A nanobody against a helix-turn-helix transcriptional regulator from Morganella morganii

The surface covered by the nanobody is mostly helical, a patch of aliphatic and aromatic side chains with lysines and glutamates among them. It belongs to a helix-turn-helix transcriptional regulator from Morganella morganii, and the sequence used here may be just one domain of that protein.

Target: MSLNQSDRMSLNKSAGALIRDLRKKKKISGEVLAGFVGVTQQQISRYERGETELTLGKLQEIAGFLGLSFWQFTDLLYSYHIKYINKK

Starting nanobody: QVQLVESGGGSVQAGGSLRLSCAASGSTSSIKIRGWFRQAPGKEREGVAALYIERDAAYYADSVKGRFTVSLDNAKNTVYLQMNSLKPEDTALYYCAALLSPSLVRVLRGEFDYWGQGTQVTVSA

A model of the two together, with the target as the first chain:
Amino acid sequence: MSLNQSDRMSLNKSAGALIRDLRKKKKISGEVLAGFVGVTQQQISRYERGETELTLGKLQEIAGFLGLSFWQFTDLLYSYHIKYINKK
Amino acid sequence: QVQLVESGGGSVQAGGSLRLSCAASGSTSSIKIRGWFRQAPGKEREGVAALYIERDAAYYADSVKGRFTVSLDNAKNTVYLQMNSLKPEDTALYYCAALLSPSLVRVLRGEFDYWGQGTQVTVSA
């Protein structure tokens, strides 16, 4: 049964949304970010949509490319996740 | 703590090629990104290319994509800018730069930690 799965929130979706919002705010293209991360543009899009898992090391690396310390990123991630799971 | 020295500038006719070199010395193991910038007379300095050393990943300004290639020789701590199909608009003083953090934000804003003295490139019609 998949009905209850649509109501569940995941940290992956919060992290992806934060990455996308930060990247766009800083005017970094998905292509450029993909090159620095070492993945395809499609894979960046999947990360941003929460369709695949990100390791802690990958998140730290992406945060650095976006001009943030890992701790700054995790603070924002916590706020994003709380807002995301409380939405409705 | 890092010194950068450019070389390879000169004069060439439109359509020609030049290869610039940027040798780094000092605390070079701390460098995360190598960049190339240029400044034409009366204009602001603009980014040309950047190389993220860890993944050999390059960024290029739209005006030079397909014509310029950045590469690194780790053994010599030297980054190159191969410039092909040169245009008069490419005439400028070319600078190499080094950044100690992997920040794309600083790359796009031109906020690098160390700079070379520059080498002149002149492209005649």

Numbering runs sequentially along each chain and follows no antibody scheme. The site draws on two stretches of the target, K26 to V37 and K58 to G67, which the nanobody meets chiefly through CDR2 and CDR3. Everything said here about structure and binding comes from computational prediction, not measurement.

Each mutant carries one change to the nanobody and is compared with the reference, the best design up to that point. The first reference is the starting nanobody.

1. V105L, in CDR3, is predicted to diminish binding greatly. The valine lies against target K26 and L66, whereas the leucine mutant cannot be placed on the target with confidence. Leucine is just as nonpolar but is longer and branches farther from the backbone, so the difficulty is probably one of fit. The reference keeps V105.

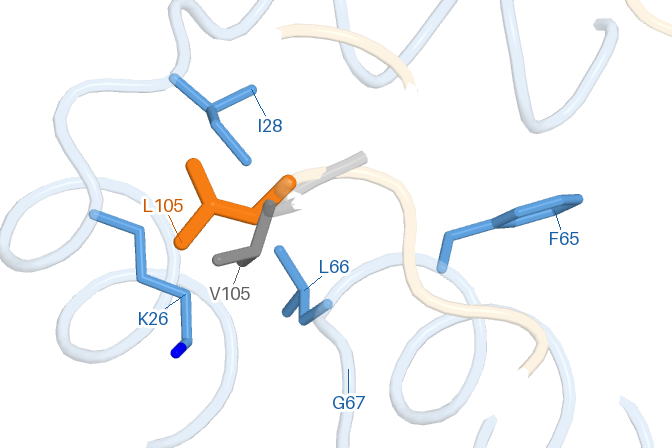
V105L near target K26, I28, F65, L66 and G67, with the old side chain in gray, the new one in orange and target residues in blue. Only one of the repeated predictions is pictured each time, with dashes for its possible hydrogen bonds; the text goes by what most predictions agree on, which may be fewer bonds.

2. With A57L, in CDR2, predicted affinity decreases sharply. The alanine's methyl group rests on the ring of target F36, and with leucine there is no reliable model of the complex. A likely reading is that the space beside this ring cannot take a much bulkier group. Alanine stays.

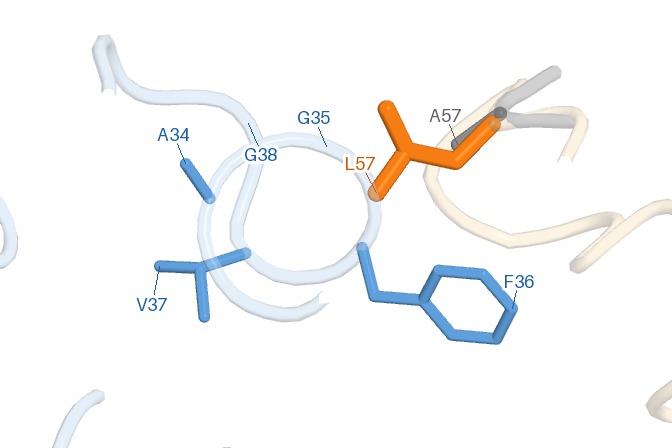
A57L, overlaid on the reference pose, near target G35, F36 and V37.

3. S103N, in CDR3, is predicted to boost binding. Serine only grazes target G64, F65 and G67, and asparagine brushes the same residues just as lightly. An amide could suit the backbone exposed around these glycines, but no new hydrogen bond appears, and the contacts leave the gain unexplained. The mutant becomes the reference.

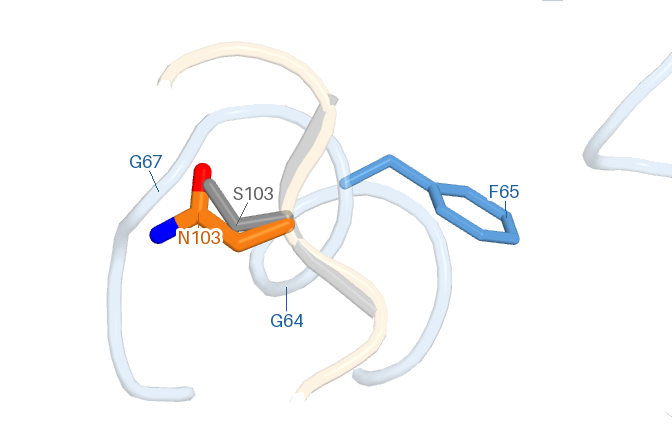
S103N beside target G64, F65 and G67.

4. The CDR2 mutant Y52E is expected to be a much weaker binder. The tyrosine ring sits against target F36 and F65, while the glutamate version finds no convincing placement. The change removes an aromatic partner for the phenylalanines and puts a negative charge near target E61, and either could be costly. Y52 is retained.

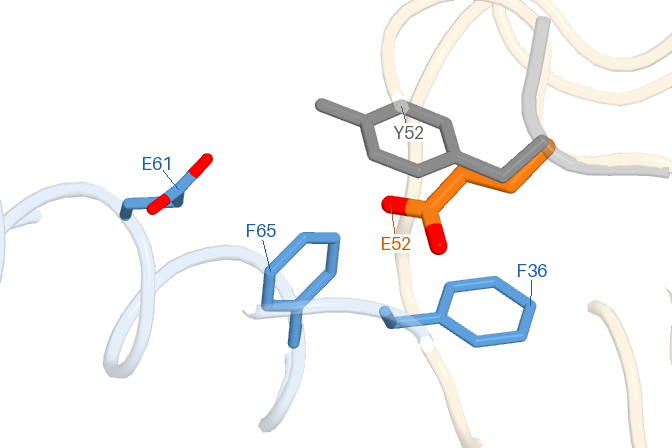
Y52E, overlaid on the reference pose, with target F36, E61 and F65.

5. Predicted affinity is far lower for R55E, also in CDR2. The arginine forms a salt bridge with target E61, lies along V37 and hydrogen-bonds to the backbone of F36 and V37, although it is close to the like charge of K58. The mutant yields no trustworthy complex. Glutamate might have suited K58, but it would repel E61, which the nanobody's E54 already approaches, and it cannot donate the hydrogen bonds. Those losses presumably dominate, and R55 stays.

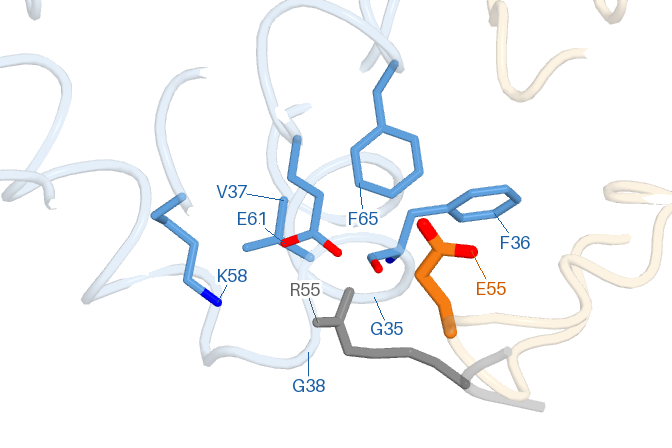
R55E, overlaid on the reference pose, among target F36, V37, K58 and E61.

6. N103G is predicted to diminish binding severely. The asparagine has only glancing contact with target G64, F65 and G67, yet the glycine mutant has no well-defined binding mode. Such light contacts hardly account for the loss. Glycine may make CDR3 too flexible to hold its neighboring side chains in position. The reference is unchanged.

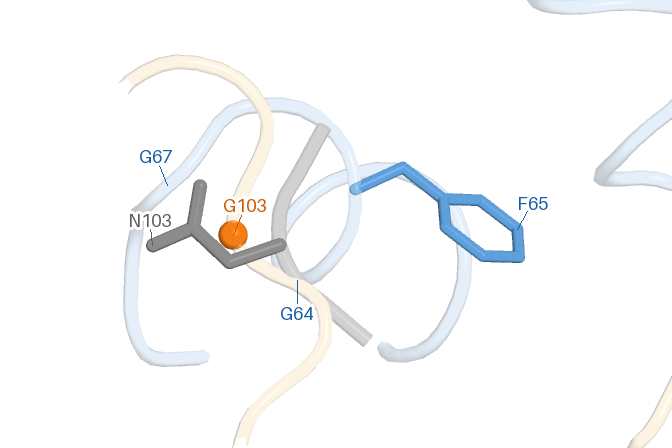
N103G, overlaid on the reference pose, next to target G64, F65 and G67.

7. For Y59F, in CDR2, predicted affinity decreases. Tyrosine contacts target V32. Phenylalanine keeps that contact and adds G35 and F36, while the nanobody's I33, in CDR1, also comes against F36. The extra packing evidently does not pay. A polar group on this ring may be useful, though the tyrosine shows no hydrogen bond to the target that would establish this. Y59 is kept.

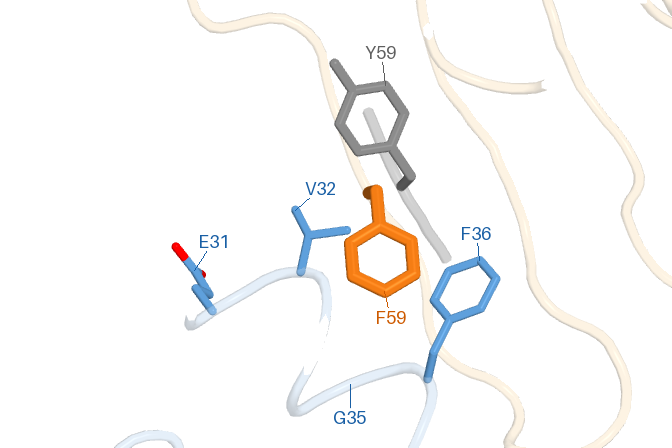
Y59F with target E31, V32, G35 and F36.

8. N103R is expected to be a far weaker binder. In place of an asparagine that skims target G64, F65 and G67, it puts a long, charged side chain, and the complex can no longer be modelled with confidence. Taken with the serine and glycine results, this suggests a preference for a modest, neutral, polar side chain, although the contacts do not reveal why. N103 remains.

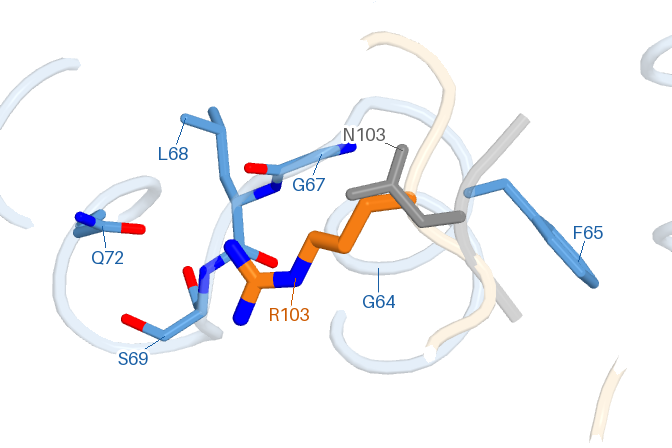
N103R, overlaid on the reference pose, near target G64, F65, G67 and S69.

9. With P102I, in CDR3, predicted affinity increases. Proline touches only target F65, whereas isoleucine spreads across E61, G64 and F65. CDR2 adjusts as well: A50 now meets target F36, and Y52 both lies against E61 and hydrogen-bonds to it. Meanwhile R55 gives up its packing on V37 and its hydrogen bonds to the backbone of F36 and V37. Broader coverage of the target helix and the new Y52 interaction plausibly outweigh that loss. This mutant, carrying S103N+P102I, is the new reference.

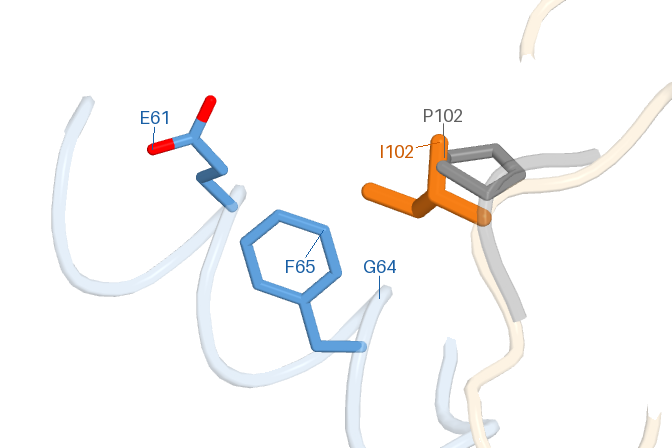
P102I against target E61, G64 and F65.

10. Predicted affinity is much lower with L104N, in CDR3. The leucine nestles among target I28, L33, F36 and F65, and its backbone hydrogen-bonds to that of F65. No dependable pose emerges for asparagine. Although it is roughly the size of leucine, its amide would probably have to shed water without finding polar partners among these hydrophobic side chains. Leucine stays.

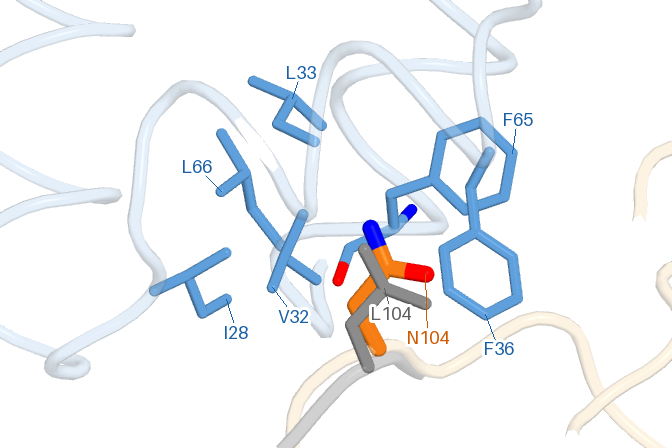
L104N, overlaid on the reference pose, amid target I28, L33, F36 and F65.

11. L104V is also predicted to diminish binding greatly. Valine preserves the backbone hydrogen bond with target F65 and still touches F36 and F65, but it falls short of I28 and L33, which leucine reaches. Being nonpolar is apparently not enough, and the shorter side chain probably leaves the pocket partly empty. The reference keeps L104.

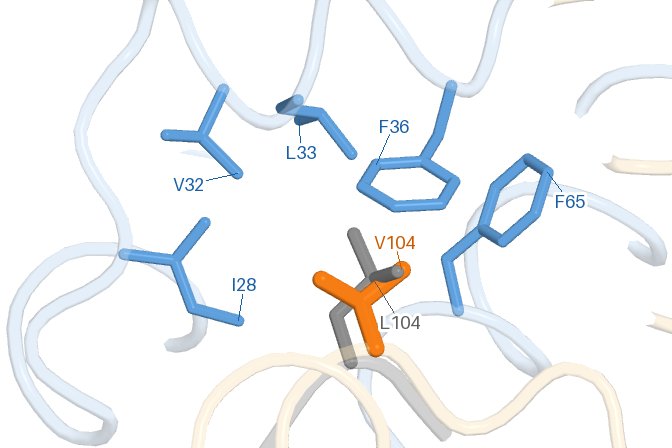
L104V with target I28, L33, F36 and F65.

12. For Y52R, predicted affinity decreases steeply. In the present reference, the tyrosine contacts target F36, E61 and F65 and hydrogen-bonds to E61. Arginine still lies against E61 and F65, makes a salt bridge with E61 and hydrogen-bonds to the backbone of F36, but it no longer packs against F36. Elsewhere, R55 loses its packing on target E61, and N103 its contact with G67. The new polar interactions seem a poor exchange for an aromatic ring against both phenylalanines. Y52 is retained.

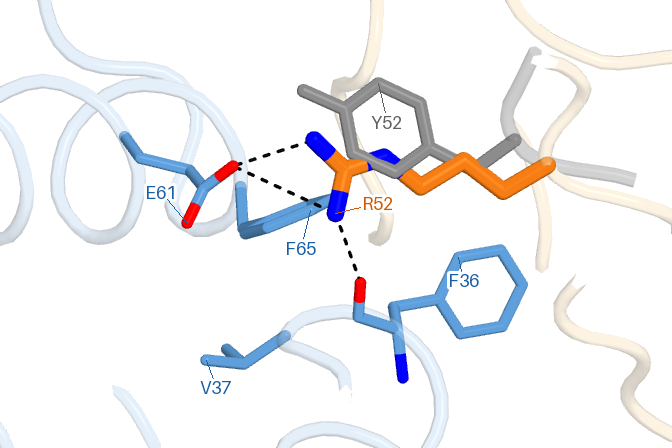
Y52R beside target F36, V37, E61 and F65.

13. The CDR3 mutant L108K is expected to be a much weaker binder. Leucine covers target I28 and V32, while the model with lysine is too uncertain to assign contacts. Lysine lacks the branched nonpolar tip and would bring a positive charge toward target K26 and K27, so poorer packing and repulsion may both contribute. L108 stays.

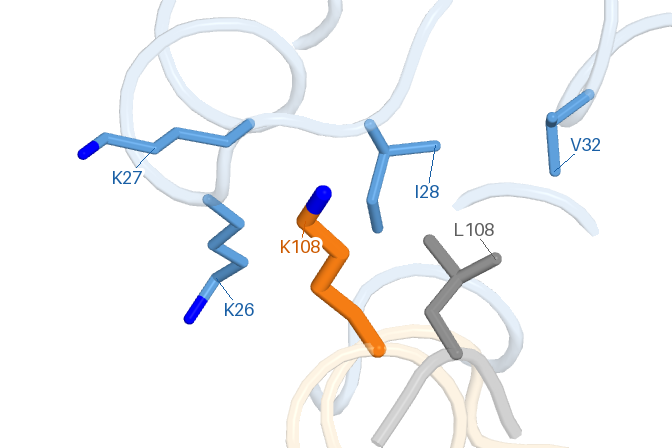
L108K near target K26, K27, I28 and V32.

14. Y52P lowers predicted affinity by a wide margin. The tyrosine's packing on target F36, E61 and F65 and its hydrogen bond to E61 give way to a complex with no credible pose. Proline offers neither the reach nor the hydroxyl, and it may distort the CDR2 backbone too. As with glutamate and arginine, the loss of the aromatic ring is a likely cause, and the tyrosine remains.

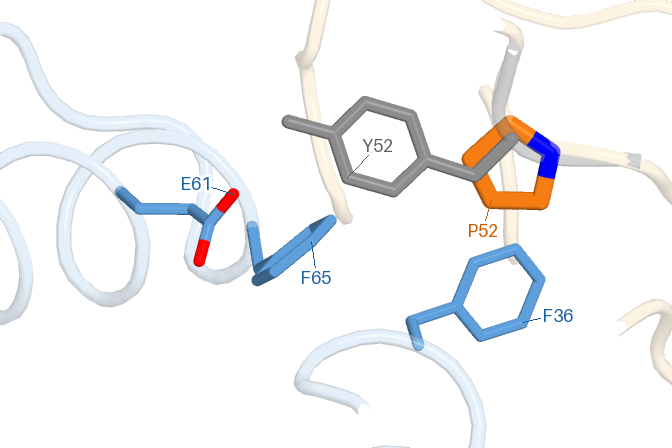
Y52P, overlaid on the reference pose, with target F36, E61 and F65.

15. With L104M, predicted affinity is far lower. Methionine keeps leucine's contacts with target I28, L33, F36 and F65, preserves the backbone hydrogen bond and even reaches V32. The only visible loss is the contact between the nanobody's A50 and target F36, which seems too little to explain so large a drop. The pocket may favor leucine's particular branched shape over a flexible, unbranched chain. The reference is unchanged.

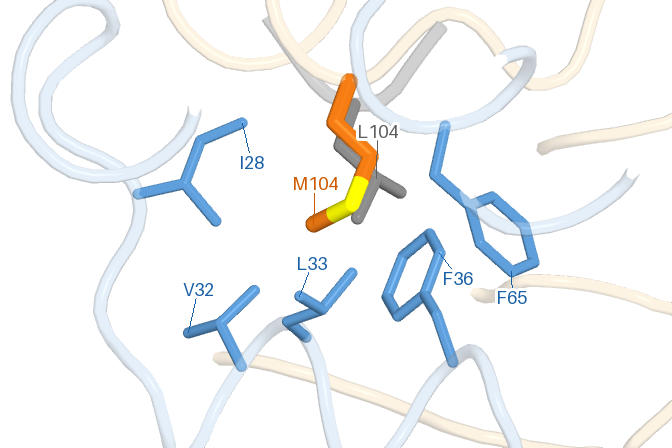
L104M among target I28, V32, L33, F36 and F65.

16. Y59H leaves predicted affinity about the same. In this reference the tyrosine rests on target V32 and F36, and histidine does likewise. Both are flat rings bearing a polar group, a feature missing from the less favorable phenylalanine, although that mutant was made on an earlier reference. With no clear gain, Y59 is kept.

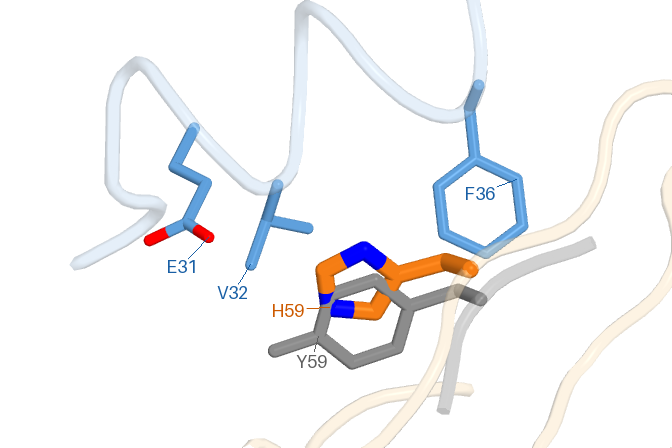
Y59H next to target E31, V32 and F36.

17. L108A is predicted to diminish binding markedly. Leucine spans target I28 and V32, but the alanine mutant does not settle into a reliable pose. A methyl group is probably too short to cover these side chains. Since alanine adds no charge, the result suggests that leucine's nonpolar bulk matters in its own right. L108 is retained.

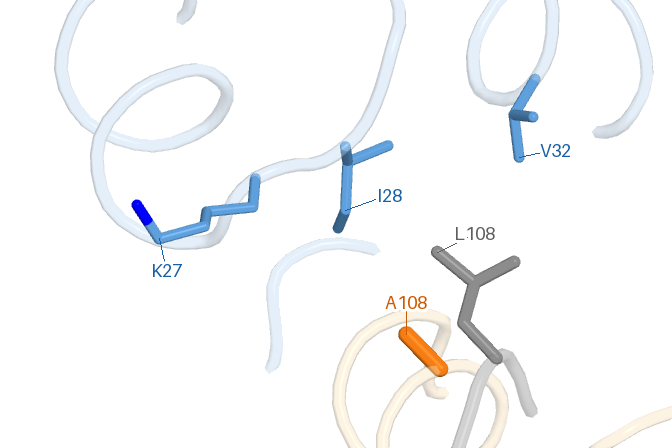
L108A, overlaid on the reference pose, near target K27, I28 and V32.

18. For L108N, predicted affinity decreases greatly. Where leucine sits firmly on target I28 and V32, asparagine only brushes K27 and I28. CDR2 shifts too: R55 regains its packing and backbone hydrogen bond with target V37, but A50 leaves F36, and both Y52 and R55 lose their packing on E61. As with lysine and alanine, poor coverage of the hydrophobic patch is the likely cause, here with effects across the interface. Leucine stays.

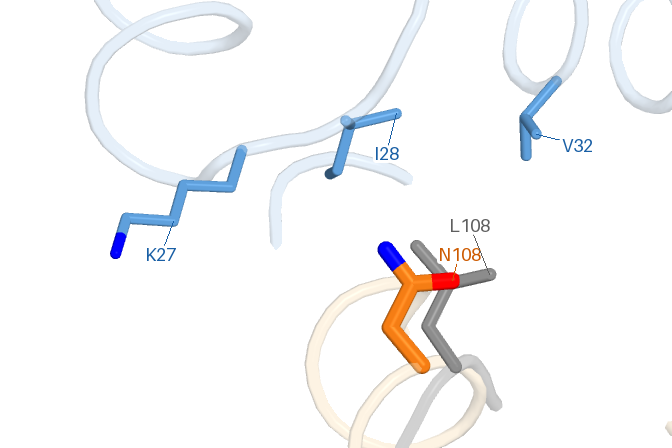
L108N beside target K27, I28 and V32.

The best design overall is the reference from mutant 9, S103N+P102I. Its predicted affinity is far higher than that of the starting nanobody, though the modelled interface is only moderately confident.

Final nanobody: QVQLVESGGGSVQAGGSLRLSCAASGSTSSIKIRGWFRQAPGKEREGVAALYIERDAAYYADSVKGRFTVSLDNAKNTVYLQMNSLKPEDTALYYCAALLSINLVRVLRGEFDYWGQGTQVTVSA

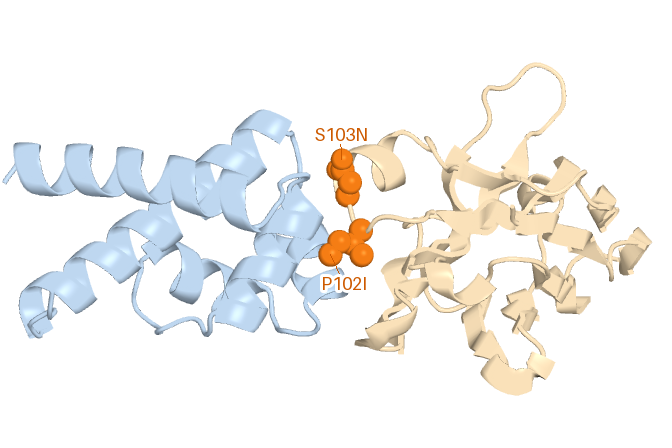
The whole final complex, with the target in pale blue, the nanobody in pale orange and the changed side chains, I102 and N103, as orange spheres.

The predictions favor a binder that fits closely over the target's hydrophobic residues I28, V32, L33, F36 and F65. In CDR3, this means leucine at 104 to fill the pocket, with its backbone bonded to target F65, and leucine at 108 to cover I28 and V32. Isoleucine is preferred to proline at 102, against target E61, G64 and F65. Position 103 does best with the neutral amide of asparagine, and 105 with a compact valine beside target K26.

In CDR2, the models favor tyrosine at 52, whose ring meets both target phenylalanines while its hydroxyl serves E61, and arginine at 55 for a salt bridge to that same glutamate. Position 57 seems to need a small residue, and 59 accepts a ring with a polar group, either tyrosine or histidine. The nanobody's I33 and A50 also touch target F36, and its framework K65 pairs with target E31, but these positions were not varied.

The predictions argue against charged, polar or shorter replacements for the CDR3 leucines, against losing the ring at 52 or reversing the charge at 55, and against glycine or arginine at 103. Even conservative nonpolar swaps such as V105L and L104M are predicted to diminish binding greatly, so this surface appears to select for side-chain shape as well as hydrophobicity.